# Shaping a nanobody against the UPF0102 protein GXZ67_06190

Our target is the UPF0102 protein GXZ67_06190, from a Clostridiaceae bacterium: MNSIEIGIHSEQAVSDYLSRQGYVLLARNLRFHNAGELDLVFLFMRRIVIVEVKSRRASCRYGDAIEAVDSAKKMRIYSAAKRLAHRNGLESCEFCFIVACVTHDRIGNAQKIKISTF

Our starting binder is a 121-residue nanobody: QVQLQESGGGLVQAGGSLRLSCAASRSISSFNMLNWYRQPPGMQRELVATITSNGVTNYADSVKGRFTISRDRARNTVYLQMNSLKPEDTGVYYCNALRWNPGTFKLSDYWGQGTQVTVSS

In silico complex, binder last:
Amino acid sequence: MNSIEIGIHSEQAVSDYLSRQGYVLLARNLRFHNAGELDLVFLFMRRIVIVEVKSRRASCRYGDAIEAVDSAKKMRIYSAAKRLAHRNGLESCEFCFIVACVTHDRIGNAQKIKISTF
Amino acid sequence: QVQLQESGGGLVQAGGSLRLSCAASRSISSFNMLNWYRQPPGMQRELVATITSNGVTNYADSVKGRFTISRDRARNTVYLQMNSLKPEDTGVYYCNALRWNPGTFKLSDYWGQGTQVTVSS
């Protein structure tokens, strides 16, 4: 499975996992000119939840820790979320930002999903 | 325009049961979330129960195990079954629906008029 296919599979795995927890998918791969892209956008308990999805293969040494979203990427995500809020009248909605790190086996099956806020 | 109409409220003794209904003027399959809220006397409105379009339910801790949210797509109706009622459950109960429009990215928020539930000791 190539890197593009792994990315798509990772987003689907995260979407399925969160949907079983009561998150409702609103949008995926939402792009804003001169800002950024939002991987997944959910509704949960009247909150707008922005999810950044990271894919990785299982690792024996340095792969056990969740990789943080770097500062430049965070700024692009926040900028895209602000545009989403402004264009759609969501400024009064509470926003939550999470990163979901998906670890895959050799054939591309999701083995583990780790979530943290940012 | 969406209209929500609650019914089934009333006076009940502690330990008793009530079933609230919320009839919708459009298919309830078009909503992303259906909720019950309540407003106790002199207090702010609080979330009681949620059911998502995929059928996943969530409850406030104060009502878990006693209340059940459900829906009937054929009747366009959302229910709240309330068992083992306590005086603390007294309040106005509101039906609420949330709909996401993917074309405009707009989240629409609809409320019923409310139905009174009074639980006497």

We number sequentially along each chain, with no antibody scheme. Every structure and binding effect here comes from computation, and none has been measured.

Let's look at the site. The target offers hydrophobic strand residues, Val24, Leu26, Leu30, Leu43 and Phe44, alongside loops carrying Gly22, Met45, Arg46, Asn88 and Leu90. The nanobody's first binding loop, CDR1, covers target Val24, Leu43 and Phe44, while CDR2 sits by Gly22. CDR3 lays Leu98, Trp100, Phe105 and Leu107 against the target's leucines, and its Asp109 forms a salt bridge with target Arg46.

Each mutant is built on the best design so far, the incumbent, and compared with it. Mutations are always in the binder.

## 1. Lys106Glu

We begin in CDR3, where Lys106 only grazes target Asn88. Engineered into the incumbent, the Lys106Glu mutation loosens predicted binding. The mutant cannot be placed reliably on the target, so we have no contacts to explain the cost of this charge reversal. We keep the starting design.

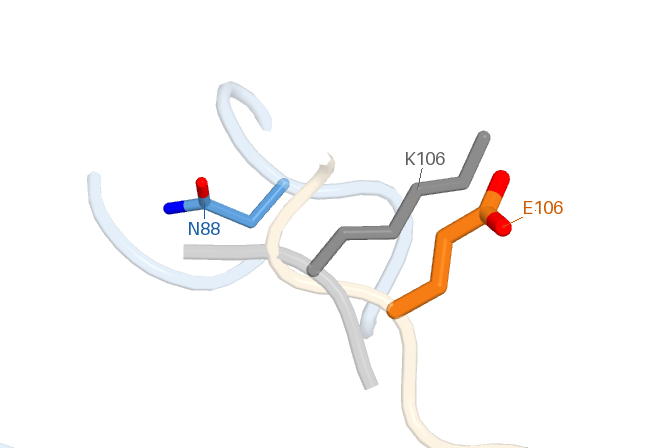
Lys106Glu beside target Asn88, with the old side chain in gray, the new one in orange and the target in blue. In every panel, a dashed line is a polar contact in that particular model; the text follows the consensus of the predictions, so the two can differ.

## 2. Met33Gln

Met33, in CDR1, rests against target Val24, Leu43 and Phe44. On this prediction, Met33Gln would make binding scarcely different. The glutamine just brushes target Leu43, Phe44, Met45 and Arg46. Its similar length may make it a passable substitute despite its polarity, but we retain methionine.

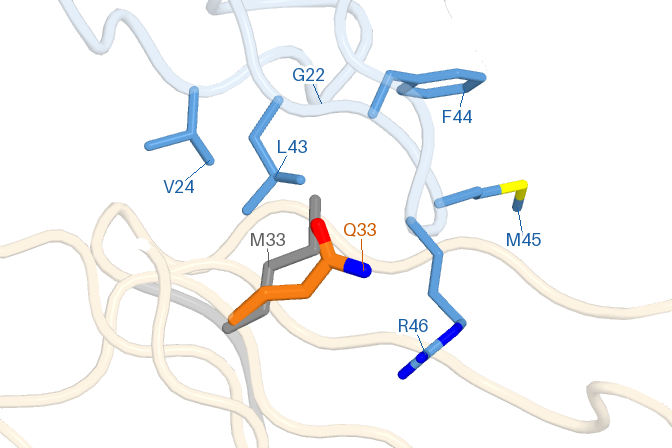
Met33Gln among target Val24, Leu43, Phe44, Met45 and Arg46.

## 3. Thr104Leu

Back in CDR3, Thr104 makes only glancing contact with target Asn88. The thing to know about Thr104Leu is that it weakens the modelled interaction. No dependable binding geometry emerges, and so faint a contact hardly explains the loss. Perhaps threonine helps shape the loop; it stays.

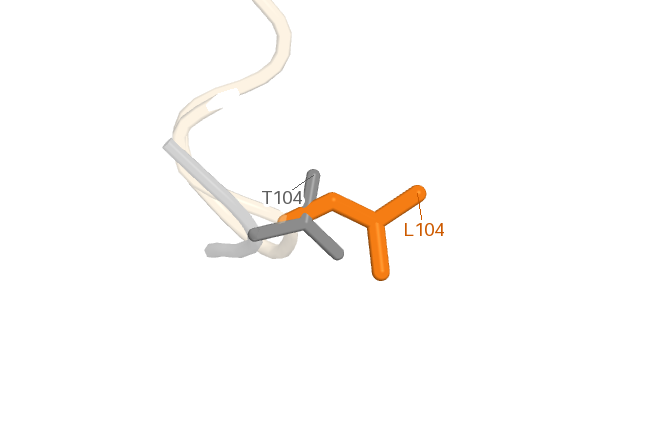
Thr104Leu, with no target residue near enough to draw.

## 4. Thr52Ser

Thr52, in CDR2, lies against target Gly22 and Val24. We modify the binder through Thr52Ser, removing a methyl group, and its predicted affinity rises.

Serine keeps the Gly22 contact and gives up Val24. Elsewhere, binder Met33 reaches target Met45, binder Tyr37 meets target Arg46, and binder Asn54 hydrogen-bonds to the backbone of target Ser19. The smaller side chain may let the nanobody settle more snugly. This mutant becomes the incumbent.

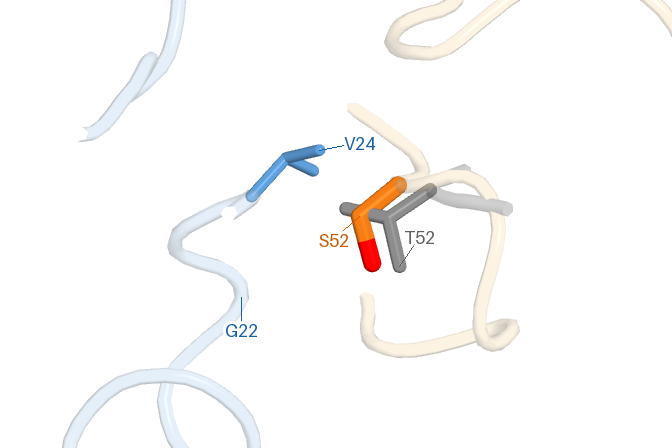
Thr52Ser next to target Gly22 and Val24.

## 5. Ser52His

Now Ser52, sitting on target Gly22, becomes histidine. One would expect the Ser52His mutant, compared with the incumbent, to bind far more weakly. It finds no convincing position on the target. With serine ahead of threonine and histidine far behind serine, we can infer that space here is tight. Serine stays.

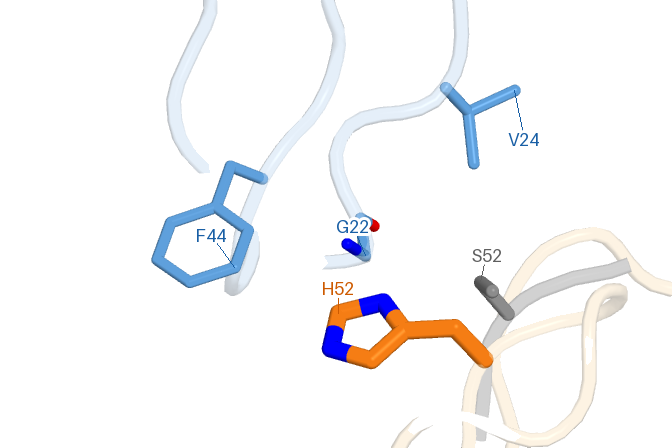
Ser52His with target Gly22, Val24 and Phe44.

## 6. Lys106Glu

With Ser52 in place, Lys106 still only skims target Asn88. Introduced into this incumbent, Lys106Glu loosens computed binding. The glutamate is just as marginal against Asn88, so the contacts leave the drop unexplained. The incumbent is unchanged.

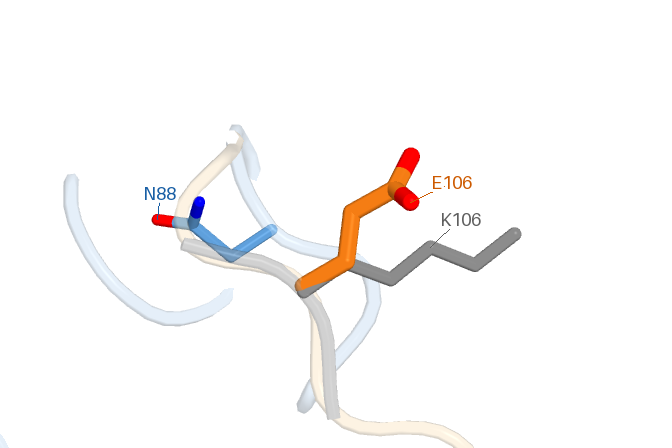
Lys106Glu in the Ser52 design, near target Asn88.

## 7. Met33Gln

Met33 now nestles against target Leu43, Phe44 and Met45. On this prediction, Met33Gln would make binding weaker. Glutamine trades that packing for a hydrogen bond to the backbone of target Met45, and binder Asn58 picks up contact with the same residue. In this setting, those gains apparently fail to repay the lost hydrophobic contact, and we keep methionine.

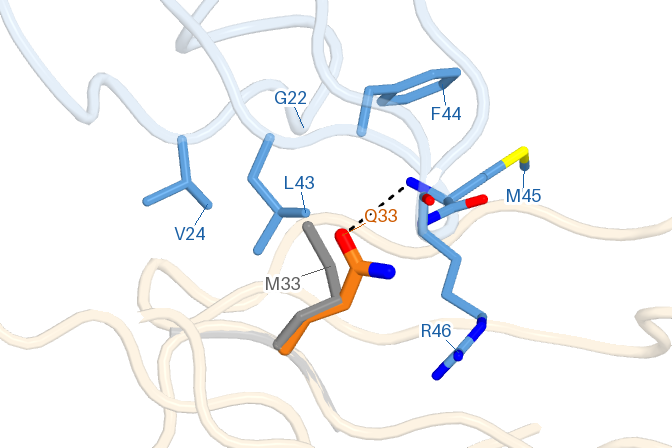
Met33Gln in the Ser52 design, facing target Leu43, Phe44 and Met45.

## 8. Asn54Thr

Asn54, in CDR2, hydrogen-bonds to the backbone of Ser19 in a target helix. What we learn about Asn54Thr is that it weakens the predicted interaction. Threonine makes no lasting contact with the target. It can form hydrogen bonds, but its hydroxyl probably lacks the reach of asparagine's amide. Asparagine remains.

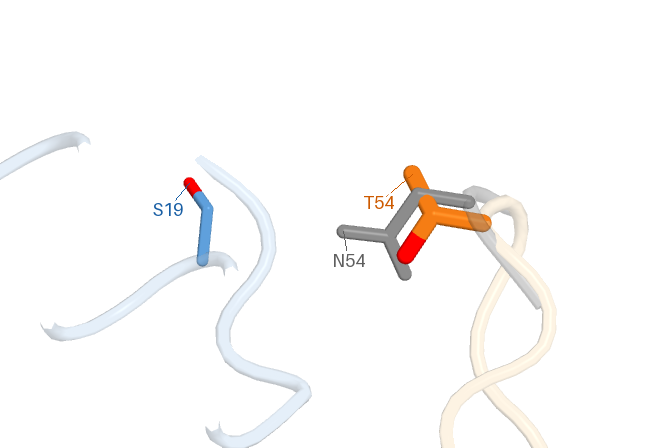
Asn54Thr alongside target Ser19.

## 9. Leu98Phe

Leu98, in CDR3, presses against target Leu43 and Arg46. We alter the binder through Leu98Phe, and its computed affinity falls sharply. There is no trustworthy complex to inspect. Both side chains are hydrophobic, so shape is the likely issue: a broad, rigid ring may not fit where leucine does. We keep leucine.

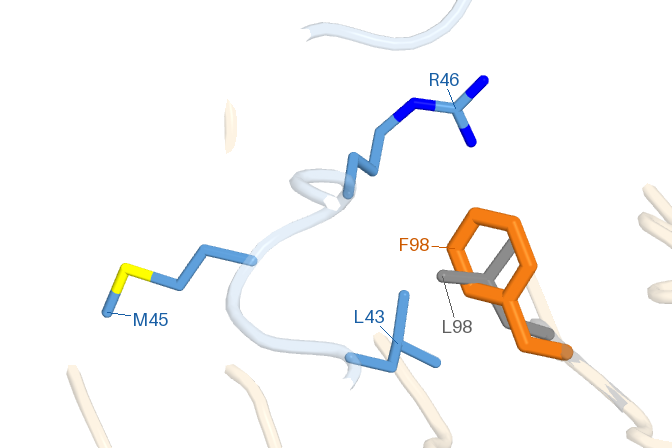
Leu98Phe with target Leu43, Met45 and Arg46.

## 10. Val56Leu

Val56, in CDR2, lies across target Arg20, Gln21 and Gly22, where a helix gives way to a loop. One would expect the Val56Leu mutant to bind much more weakly than the incumbent. Its placement on the target is uncertain. Leucine adds only one carbon, but it branches farther out and could push CDR2 off this surface. Valine stays.

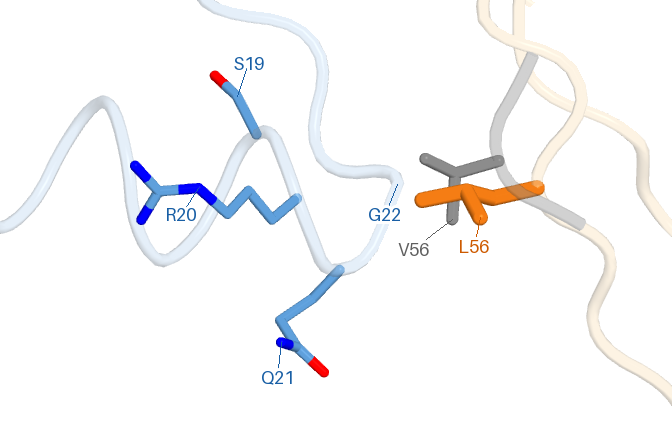
Val56Leu by target Ser19, Arg20, Gln21 and Gly22.

## 11. Leu107Trp

Leu107, in CDR3, touches target Leu43 and Leu90. Built into the incumbent, the Leu107Trp mutation greatly loosens predicted binding. No reliable bound arrangement appears. The large indole ring plausibly overfills the space beside those target leucines, and we set the mutant aside.

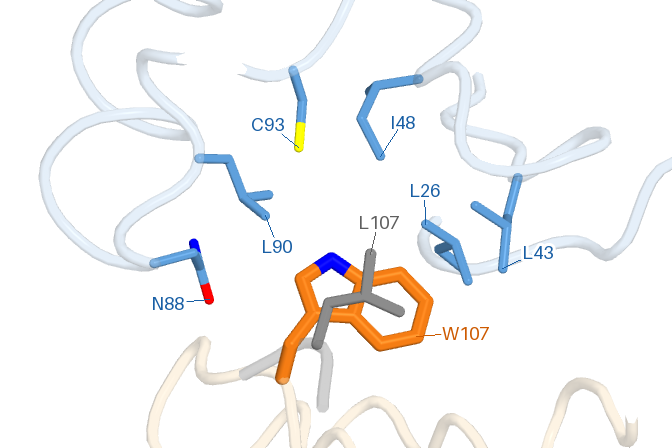
Leu107Trp amid target Leu26, Leu43, Asn88 and Leu90.

## 12. Phe105Leu

Nearby in CDR3, Phe105 leans on target Leu30. On this prediction, Phe105Leu would make binding stronger. Leucine holds on to target Leu30 and also packs against target Asn88. A smaller, branched hydrophobic side chain seems to match this surface better than a flat ring. Our new incumbent carries Thr52Ser and Phe105Leu.

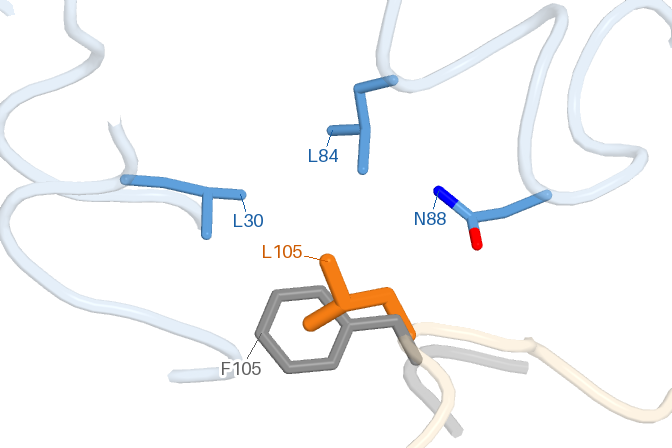
Phe105Leu with target Leu30, Leu84 and Asn88.

## 13. Met33Gln

In this incumbent, Met33 again contacts target Leu43, Phe44 and Met45. The thing to know about Met33Gln here is that it leaves the predicted strength of the interaction about the same.

Glutamine hydrogen-bonds to the backbone of target Met45 while still packing against Leu43. Binder Trp100 gains target Leu90, and binder Leu105 gains target Phe32 and Arg87, but binder Leu98 loses target Arg46. The changes seem to cancel, and methionine stays.

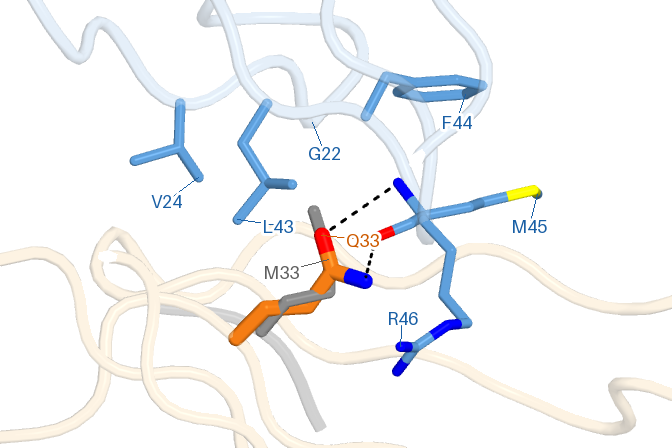
Met33Gln in the Ser52 and Leu105 design, by target Leu43, Phe44 and Met45.

## 14. Leu107Asp

We return to Leu107 and its target partners, Leu43 and Leu90. The binder is modified through Leu107Asp, and its predicted affinity falls steeply. We get no credible complex. Burying a carboxylate among leucines would cost it its water with little in return. Taken with tryptophan, this suggests that both size and hydrophobicity matter here. Leucine remains.

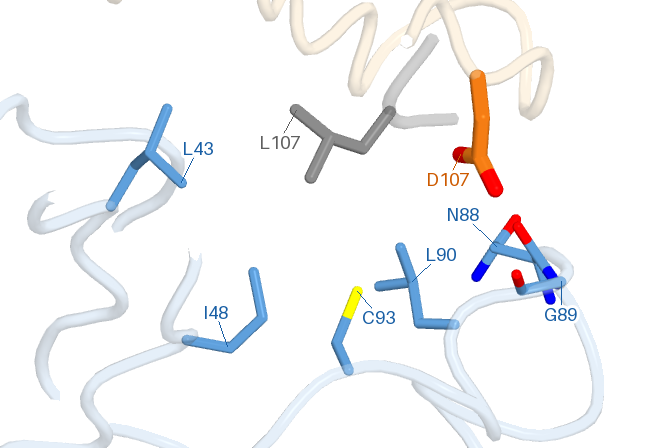
Leu107Asp laid onto the incumbent's pose, near target Leu43, Asn88, Gly89 and Leu90.

## 15. Leu105Thr

Leu105 sits against target Leu30 and Asn88. One would expect the Leu105Thr mutant to bind more weakly than the incumbent.

Threonine hydrogen-bonds to target Arg87 and, through its own backbone, to target Asn88, while binder Trp100 gains target Leu84. But the contact with target Leu30, which both phenylalanine and leucine make, is gone. That packing appears to be worth more than the new hydrogen bonds, so we keep leucine.

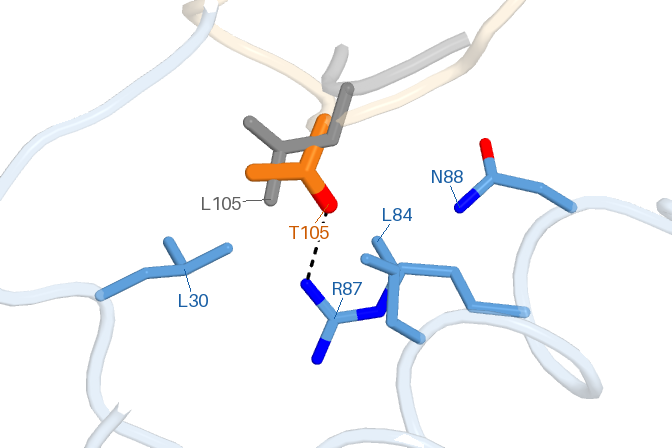
Leu105Thr among target Leu30, Leu84, Arg87 and Asn88.

## 16. Leu98Pro

Leu98 still meets target Leu43 and Arg46. Engineered into the incumbent, Leu98Pro loosens modelled binding. Proline retains Leu43 but loses Arg46, and binder Thr50 parts from target Met45. Where phenylalanine seems too bulky, proline probably reaches too little, and it may also strain the backbone. The incumbent stands.

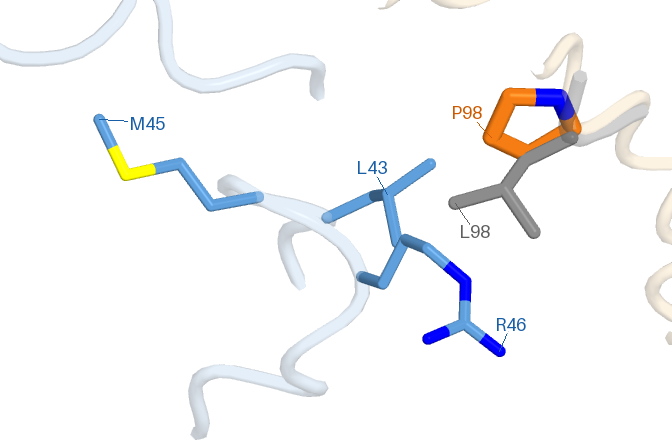
Leu98Pro beside target Leu43, Met45 and Arg46.

## 17. Lys106Glu

Lys106, now next to Leu105, scarcely contacts target Asn88. On this prediction, Lys106Glu would make binding stronger.

Glutamate packs against target Asn88 and hydrogen-bonds to it. Binder Tyr37 swaps its packing against target Arg46 for a hydrogen bond, and binder Asn96 also bonds to that arginine. Binder Trp100 gains target Leu90, while binder Met33 loses target Phe44.

Only Phe105Leu separates this mutant from mutant 6, so the neighbouring leucine may let the loop bring glutamate within reach of Asn88. We carry the mutation forward.

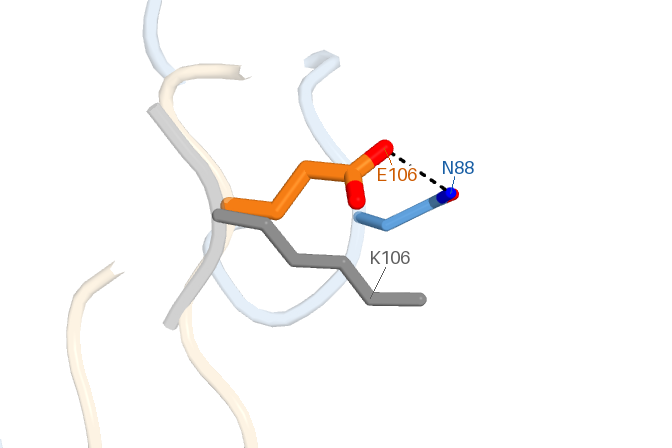
Lys106Glu in the Ser52 and Leu105 design, with target Asn88.

## What this target wants

Our best design overall combines Thr52Ser, Phe105Leu and Lys106Glu: QVQLQESGGGLVQAGGSLRLSCAASRSISSFNMLNWYRQPPGMQRELVATISSNGVTNYADSVKGRFTISRDRARNTVYLQMNSLKPEDTGVYYCNALRWNPGTLELSDYWGQGTQVTVSS

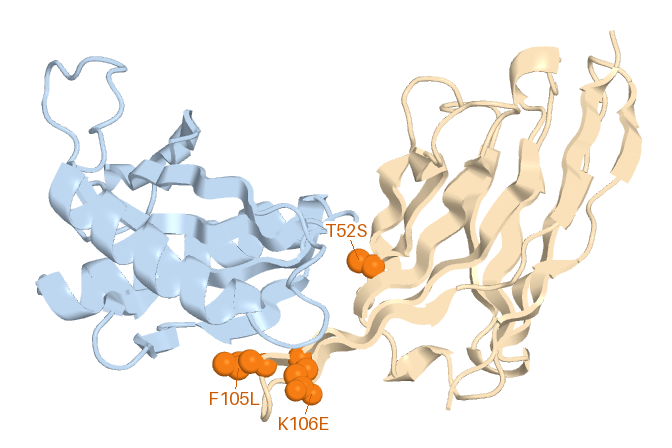
The whole final complex, with the target in pale blue, the binder in pale orange and side chains that differ from the start as orange spheres.

This design is predicted to bind far better than the starting one, although confidence in its modelled interface is only moderate.

So what do the predictions favor? First, medium-sized hydrophobic side chains in CDR3: Leu98 against target Leu43, Leu107 against target Leu43 and Leu90, and Leu105 against target Leu30, Phe32 and Arg87. Binder Trp100, never varied, covers target Leu26 and Leu90. In CDR1, Met33 also meets target Leu43, and glutamine at best matches it.

Second, they favor a compact CDR2, with Ser52 and Val56 close to target Gly22 and Asn54 reaching the backbone of target Ser19.

Third, they favor well-placed polar partners. Binder Tyr37, Asn96 and Asp109 engage target Arg46, though no mutant tests them. Binder Glu106 pairs with target Asn88, but helps only once Leu105 is present, so a mutation can merit another try after its neighbour changes.

As for what to avoid in the binder, the predictions argue against extra bulk at 52, 56, 98 and 107, proline at 98, leucine at 104, threonine at 54, and trading hydrophobic packing for polarity at 105 or charge at 107.